The target is a DUF86 domain-containing protein from Candidatus Uhrbacteria.

Target sequence: MASKSDDLYIEHILEASDQIIHYVDGLDWQDFIQDRKTHDACIRQIEIIGEAAKRLSNNCTNAVDLPWKEITGTRDFLIHNYAEVDLRSLWTTIQEDIPVLKERLNNFLIGKTYL

Starting binder sequence: SLYEDFLEALRESDVDLDDIDAVRAFVREFLRERGLASPGIPLGAWYELSLMQIYKAYLKAKQ

In silico complex, binder last:
Amino acid sequence: MASKSDDLYIEHILEASDQIIHYVDGLDWQDFIQDRKTHDACIRQIEIIGEAAKRLSNNCTNAVDLPWKEITGTRDFLIHNYAEVDLRSLWTTIQEDIPVLKERLNNFLIGKTYL
Amino acid sequence: SLYEDFLEALRESDVDLDDIDAVRAFVREFLRERGLASPGIPLGAWYELSLMQIYKAYLKAKQ
């Protein structure tokens, strides 16, 4: 089904997701908006997620129901656009979407392991 | 594309481009109309992040 290189890129996505969760652990919105180092660190990890996602095979991306075009495209918008990232949208992505991304990729890996 | 459609809609709108909260509401409505902001849509906030970045690039290019 998925190749061994898919496992490597999924592991990169999961590691980057874990870093984001760690960086924001214990912060509320007011803490987040005042912490430039944390914004920049989270943005970097989202770029890593997008880059790793570009490397996934079609077999993997067809098997995991996620918006891969938007995930991979975010890296291009963040790199190409030097304007400040919208912090409200970034925060919501971290709080709502990063956990879903992790869950679906972990489920994919677990399904592979037991088959 | 979603990106080109968004910019066209933004240009045709009356939204105050200097009011980021109004723009974010516009983005959310744009996504809702296309079925991309409903509960249960995986990574729904990721769409908003992308369109907000496109808006900021658009705003900068106007100045």

All structures and binding outcomes here are computer predictions, not measurements.

With I to H at binder position 54, the predicted association with the target seems to hold. I54 rests against target F77, while the histidine finds no lasting partner. Binder Q53 now reaches F77, which may make up the difference. The starting design remains the reference, the best design so far and the base for each new variant.

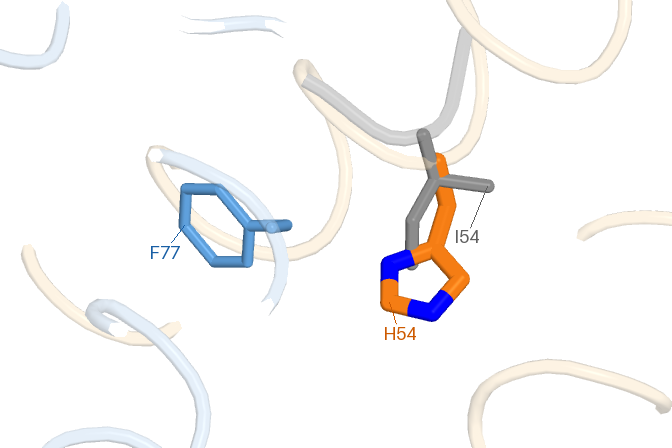
I to H at position 54 beside target F77, with the old side chain in gray, the new one in orange and the target's residues in blue. Here and below, any dashes link polar atoms that lie close in one sampled model; the text counts only contacts that most of the models share.

Y to K at position 3 is likely neutral for binding, relative to the reference. The lysine gives up the tyrosine's contact with target F77, and binder Q53 again picks that ring up. The first-helix contact appears dispensable, and the reference is unchanged.

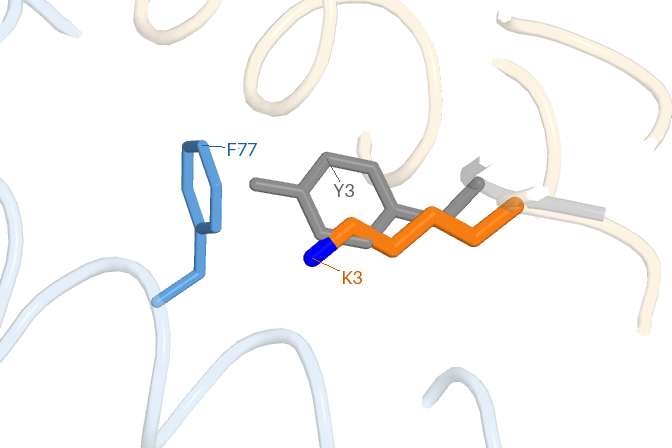
Y to K at position 3, with target F77.

Under Y to F at position 3, L to N at 43, E to Q at 48 and K to R at 56, predicted affinity moves sharply downward. Binder L43 lies in a largely nonpolar patch that includes target L66, P67, I71, V100 and L101. Of these, the asparagine keeps only P67. Binder F3 still meets target F77, Q48 drifts from target S89, and R56 forms a salt bridge with target D86. Vacating the patch is a plausible cause, though no mutation is tested alone.

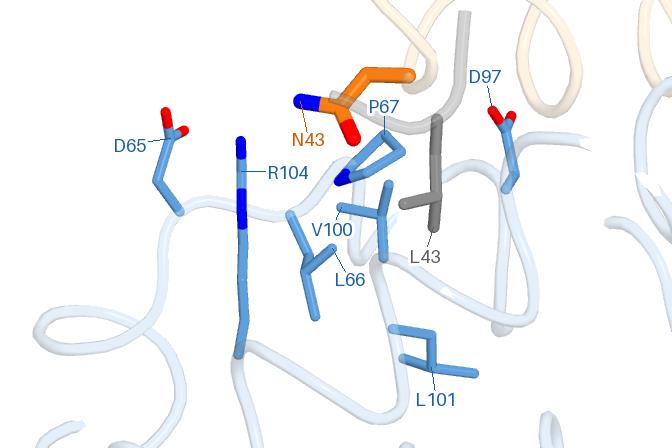
L to N at position 43, with target L66, P67, D97, V100 and L101.

The predicted binding outcome for R to A at position 24 is a loss against the reference. From the second helix, the arginine forms a salt bridge with target D86 and lies along target R88. Alanine is too short for either, and binder E48 also loses its hydrogen bond to target S89.

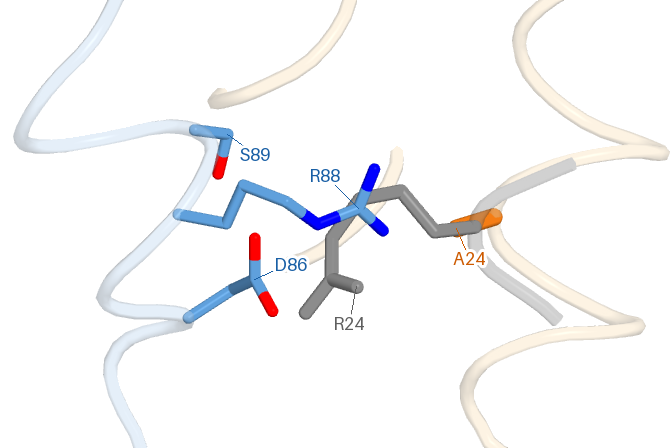
R to A at position 24, with target D86, R88 and S89.

As for R to N at position 24, L to V at 43 and A to M at 57, the binder is predicted to bind much worse. Binder N24 only grazes target D86 and R88, and the shorter V43 lets go of target L66, I71 and L101. Binder M57 gains contact with target F77 and N81, but this evidently cannot offset the other changes.

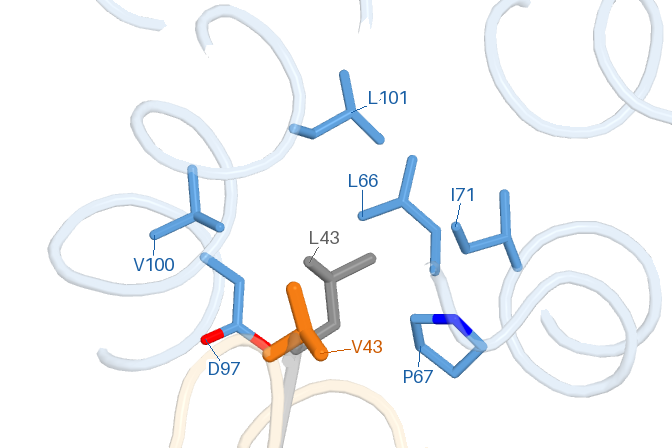
L to V at position 43, with target L66, P67, I71, V100 and L101.

With R to K at position 24, the modelled association seems to deteriorate. Lysine preserves the salt bridge to target D86 but not the contact with target R88. Positive charge alone therefore looks insufficient, and arginine's longer reach and flat guanidinium group probably matter. R24 stays.

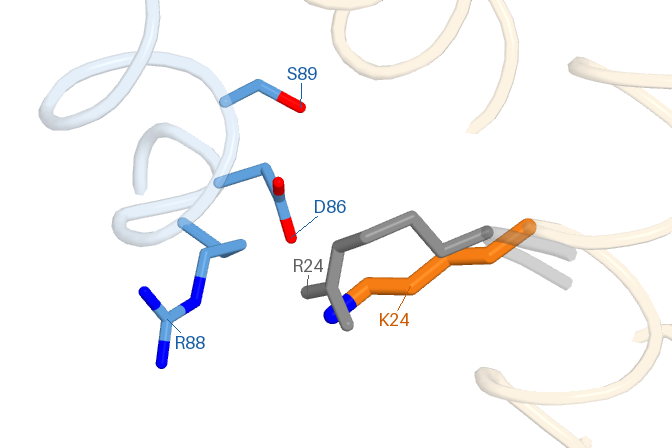
R to K at position 24, with target D86, R88 and S89.

L to M at position 43, E to D at 48, L to M at 49 and Q to E at 53 are together likely to be very detrimental to binding. Binder M43 misses target I71 and L101, while D48 and M49 keep their predecessors' partners. Binder Q53 touches target L78 and V85 and hydrogen-bonds to the backbone of target D86. The glutamate trades all that for target F77, and adds negative charge near an acidic loop. The blame may be shared.

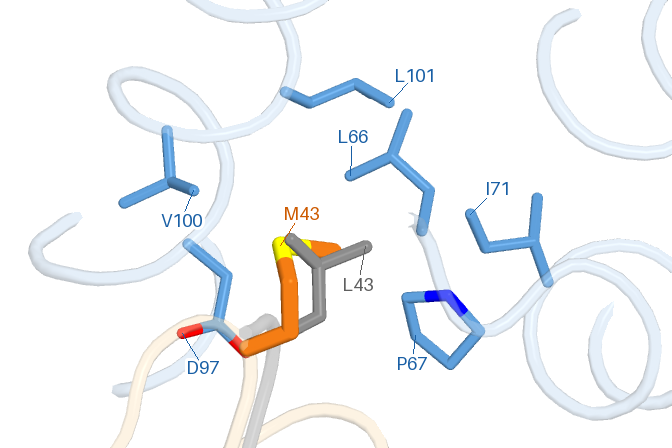
L to M at position 43, with target L66, P67, I71, V100 and L101.

Under A to G at position 45, predicted affinity moves upward. This residue, near the start of the third helix, keeps its backbone hydrogen bonds to target T93 and D97 but gives up side-chain contact with target T92 and T93. Removing the methyl group may let the helix settle more comfortably. Contacts shift elsewhere too: binder Y3 gains a hydrogen bond to target E70, and binder W46 loses one to target T74. This variant becomes the reference.

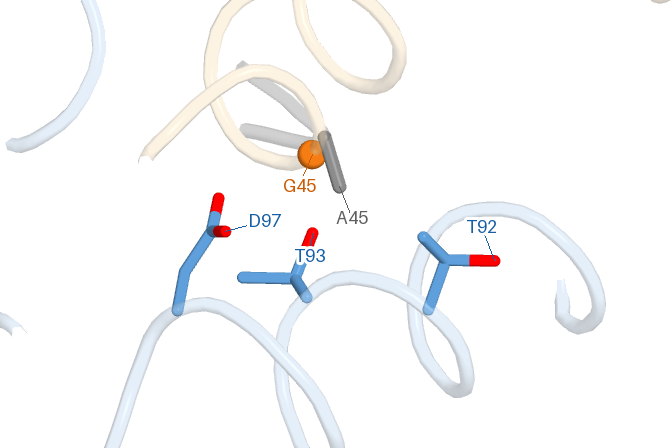
A to G at position 45, with target T92, T93 and D97.

For W to F at position 46, the computed binding outcome is a loss. The smaller ring keeps target I71, T93 and D97 but no longer reaches target I46, P67 or T74, which suggests an underfilled pocket in this setting. Binder Y3 also loses its hold on target K69 and E70.

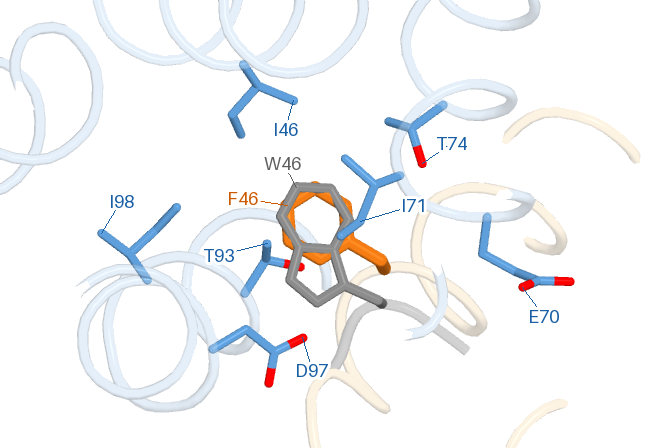
W to F at position 46, with target I46, I71, T74, T93 and D97.

As for W to F at position 46, E to Q at 48, S to Y at 50 and I to Q at 54, the binder ends up with better predicted binding. Binder F46 now also touches target P67 and L101, and Y50 extends across target E70 and G73, where glycine leaves room for a ring. Binder Q48 keeps the hydrogen bond to target S89 without putting a negative charge beside target D86, which now forms a salt bridge with binder K56. Binder Q54 meets target F77. Since F46 alone is unfavorable, the gain presumably depends on the accompanying mutations. All four enter the reference.

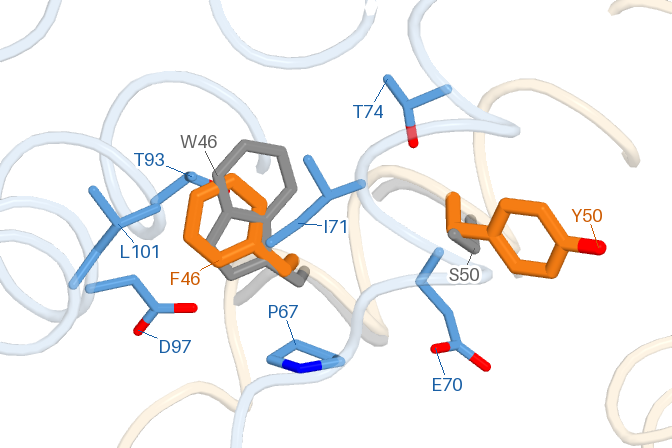
W to F at position 46 and S to Y at 50, with target P67, E70, I71, T74 and L101.

With E to A at position 8, L to F at 43 and Q to H at 54, the predicted association seems to weaken. Position 8 lies off the interface, binder H54 still meets target F77, and F43 adds target L101 and R104. These local contacts do not explain the decline. Farther away, binder K56 loses its salt bridge to target D86, and binder Q53 and A57 lose target V85 and Y82 respectively, which may contribute.

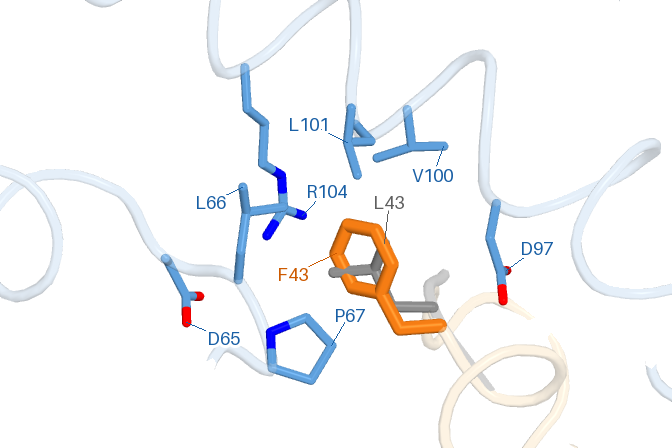
L to F at position 43, with target L66, P67, V100, L101 and R104.

A to E at position 57 is likely detrimental to binding. The alanine fits against target F77 and Y82, whereas the glutamate keeps only F77. Binder Q53 also loses target V85 and its hydrogen bond to the target D86 backbone. A larger, charged side chain seems a poor match for this aromatic spot.

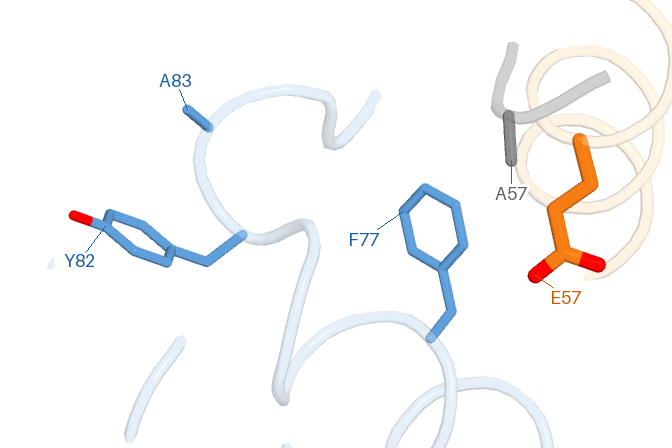
A to E at position 57, with target F77, Y82 and A83.

Under R to E at position 32, L to F at 43 and Q to R at 54, modelled affinity rises. Binder F43 again spreads to target L101 and R104, and this time the salt bridge from binder K56 survives. Binder R54 lies against target F77, as Y50 now does, while E32 has no lasting target partner. The broader ring at 43 plausibly helps, but it appears in both a losing and a winning variant, so context matters. The three mutations are carried forward.

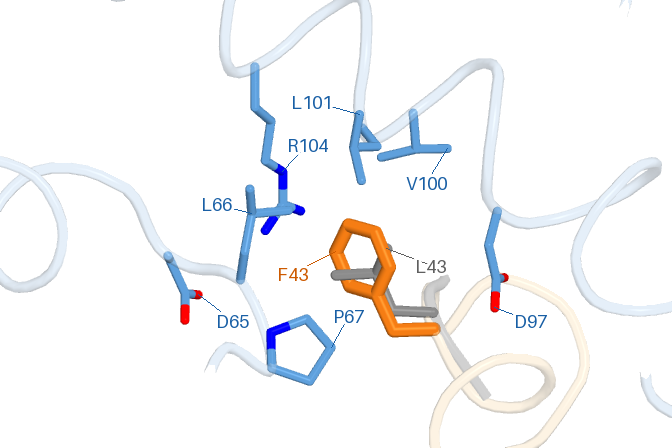
L to F at position 43, with target L66, P67, V100, L101 and R104.

The expected binding outcome for F to W at position 46, Y to S at 50, Q to M at 53 and K to F at 56 is a wash. Binder W46 reaches target I46 and I98 and hydrogen-bonds to target T74, while S50 gives up most of the tyrosine's coverage. Binder M53 swaps a hydrogen bond for wider contact, including target T74, F77 and A83, and F56 forfeits the salt bridge to target D86. Gains and losses apparently cancel, and the reference stands.

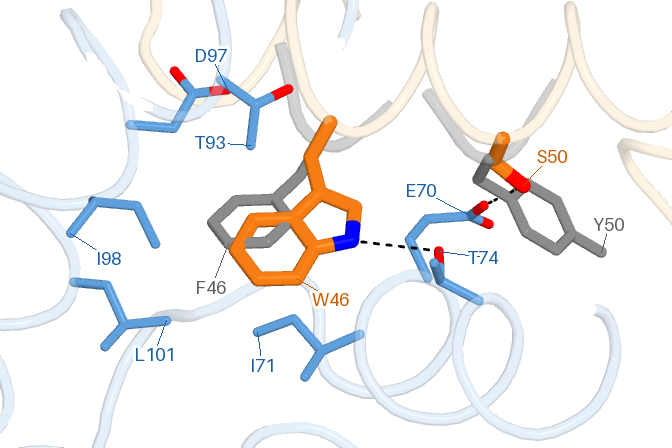
F to W at position 46 and Y to S at 50, with target E70, I71, T74, I98 and L101.

As for G to H at position 44, G to M at 45 and F to Q at 46, the binder is predicted to bind far worse. No reliable bound arrangement emerges, so the new contacts are unknown. In the reference, the backbone at 45 and 46 hydrogen-bonds to the target helix carrying T93 and D97. Bulky replacements for the glycines could obstruct that approach, and glutamine removes the ring from a nonpolar pocket.

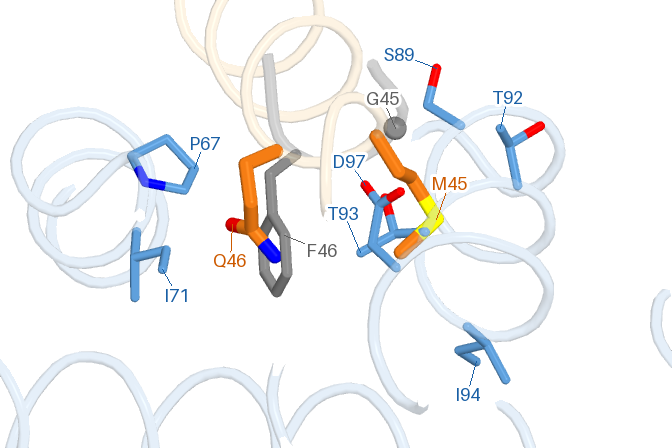
F to Q at position 46 and G to M at 45, laid onto the reference's pose, with target I71, T92, T93 and D97.

With L to E at position 17, E to R at 29, S to G at 38 and R to H at 54, the computed association seems to improve. Positions 17, 29 and 38 have no lasting target contact before or after, and histidine touches target F77 just as arginine does. The only addition is binder Q53 meeting F77, so the contacts explain little, and an effect on the binder's own fold or charge is possible. This variant is the new reference.

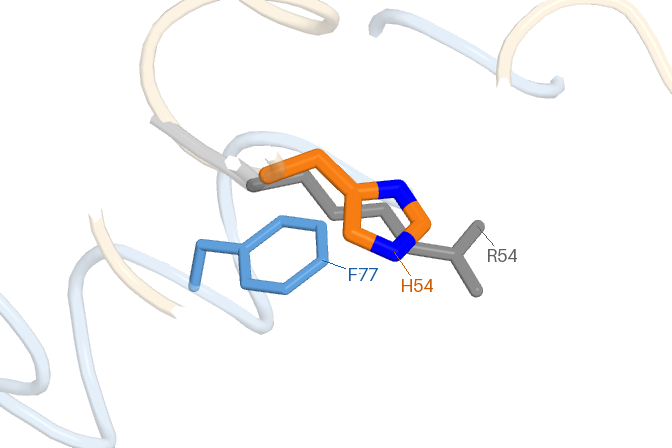
R to H at position 54, with target F77.

K to F at position 60 is likely neutral for binding. The lysine lies against target Y82 and hydrogen-bonds to its backbone, while the phenylalanine finds no stable partner. This contact at the rim seems to contribute little, and K60 is retained.

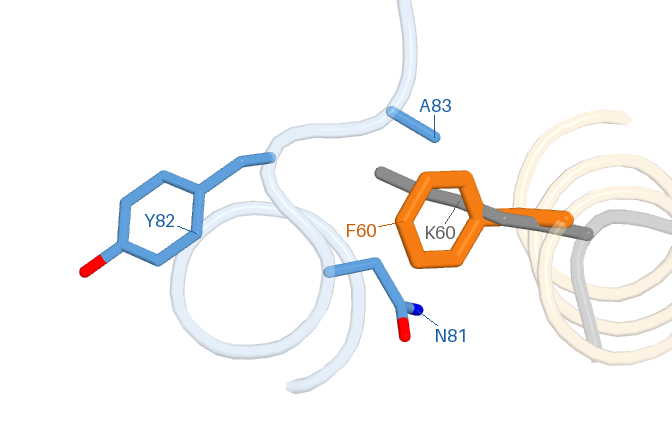
K to F at position 60, with target N81, Y82 and A83.

Under P to Q at position 42, F to Y at 46, Y to N at 47 and Y to F at 50, predicted affinity moves downward. Binder Y46 loses target P67 and L101, perhaps because its hydroxyl sits poorly in the pocket, and N47 largely withdraws from target P67 and E70. Binder Q42 hydrogen-bonds to target R104, but F43 loses that residue. Binder F50 keeps the tyrosine's partners, so suspicion falls more on the other mutations.

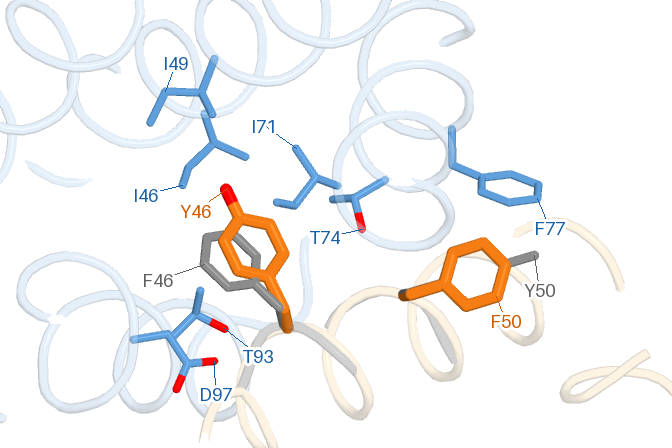
F to Y at position 46 and Y to F at 50, with target I71, T74, F77, T93 and D97.

For Y to F at position 47, Q to A at 48, Y to I at 50 and A to L at 57, the predicted binding outcome is a large loss. Binder F47 keeps target P67 and E70, but A48 cannot hydrogen-bond to target S89. Binder I50 exchanges target F77 for T74, and L57 exchanges target Y82 for N81. Any of these may contribute, and none of the mutations is kept.

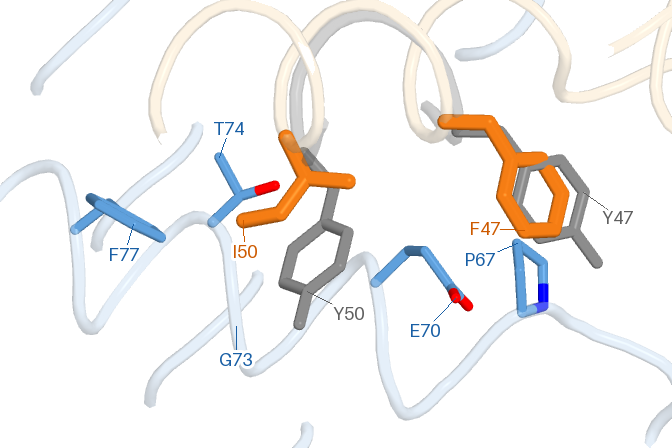
Y to I at position 50 and Y to F at 47, with target P67, E70, G73, T74 and F77.

The best design overall is the reference formed by the mutations at 17, 29, 38 and 54. It is predicted to bind far better than the start, with a confidently modelled interface.

Final binder sequence: SLYEDFLEALRESDVDEDDIDAVRAFVRRFLEERGLAGPGIPFGGFYQLYLMQHYKAYLKAKQ

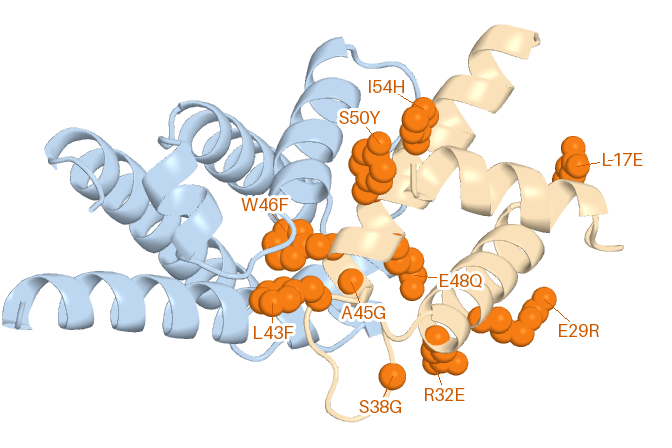
The whole final complex, with the target in pale blue, the binder in pale orange and side chains that differ from the start as orange spheres.

The predictions favor a binder whose third helix and preceding loop carry the interface. Position 43 suits a large nonpolar side chain over target L66, P67, V100 and L101, and position 45 suits glycine, with its backbone bonded to target T93 and D97. Position 46 favors an aromatic ring against target I71, either phenylalanine in the company of Y50 or tryptophan in the company of S50. The best design also lays binder Y47 on target P67 and E70, L49 on target L90, and Y50 across target G73 and F77.

Around target D86, the predictions favor arginine at binder position 24, supported in the best design by K56 and by uncharged hydrogen-bonding glutamines at 48 and 53. Position 57 does best as alanine, while 3, 54 and 60 tolerate change. They disfavor replacing R24, even with lysine, and putting glutamate at 57. On the weaker evidence of combined mutations, they also disfavor small or polar residues at 43, bulk at 44 and 45, polar substitutes at 46 and 47, and an acid at 53.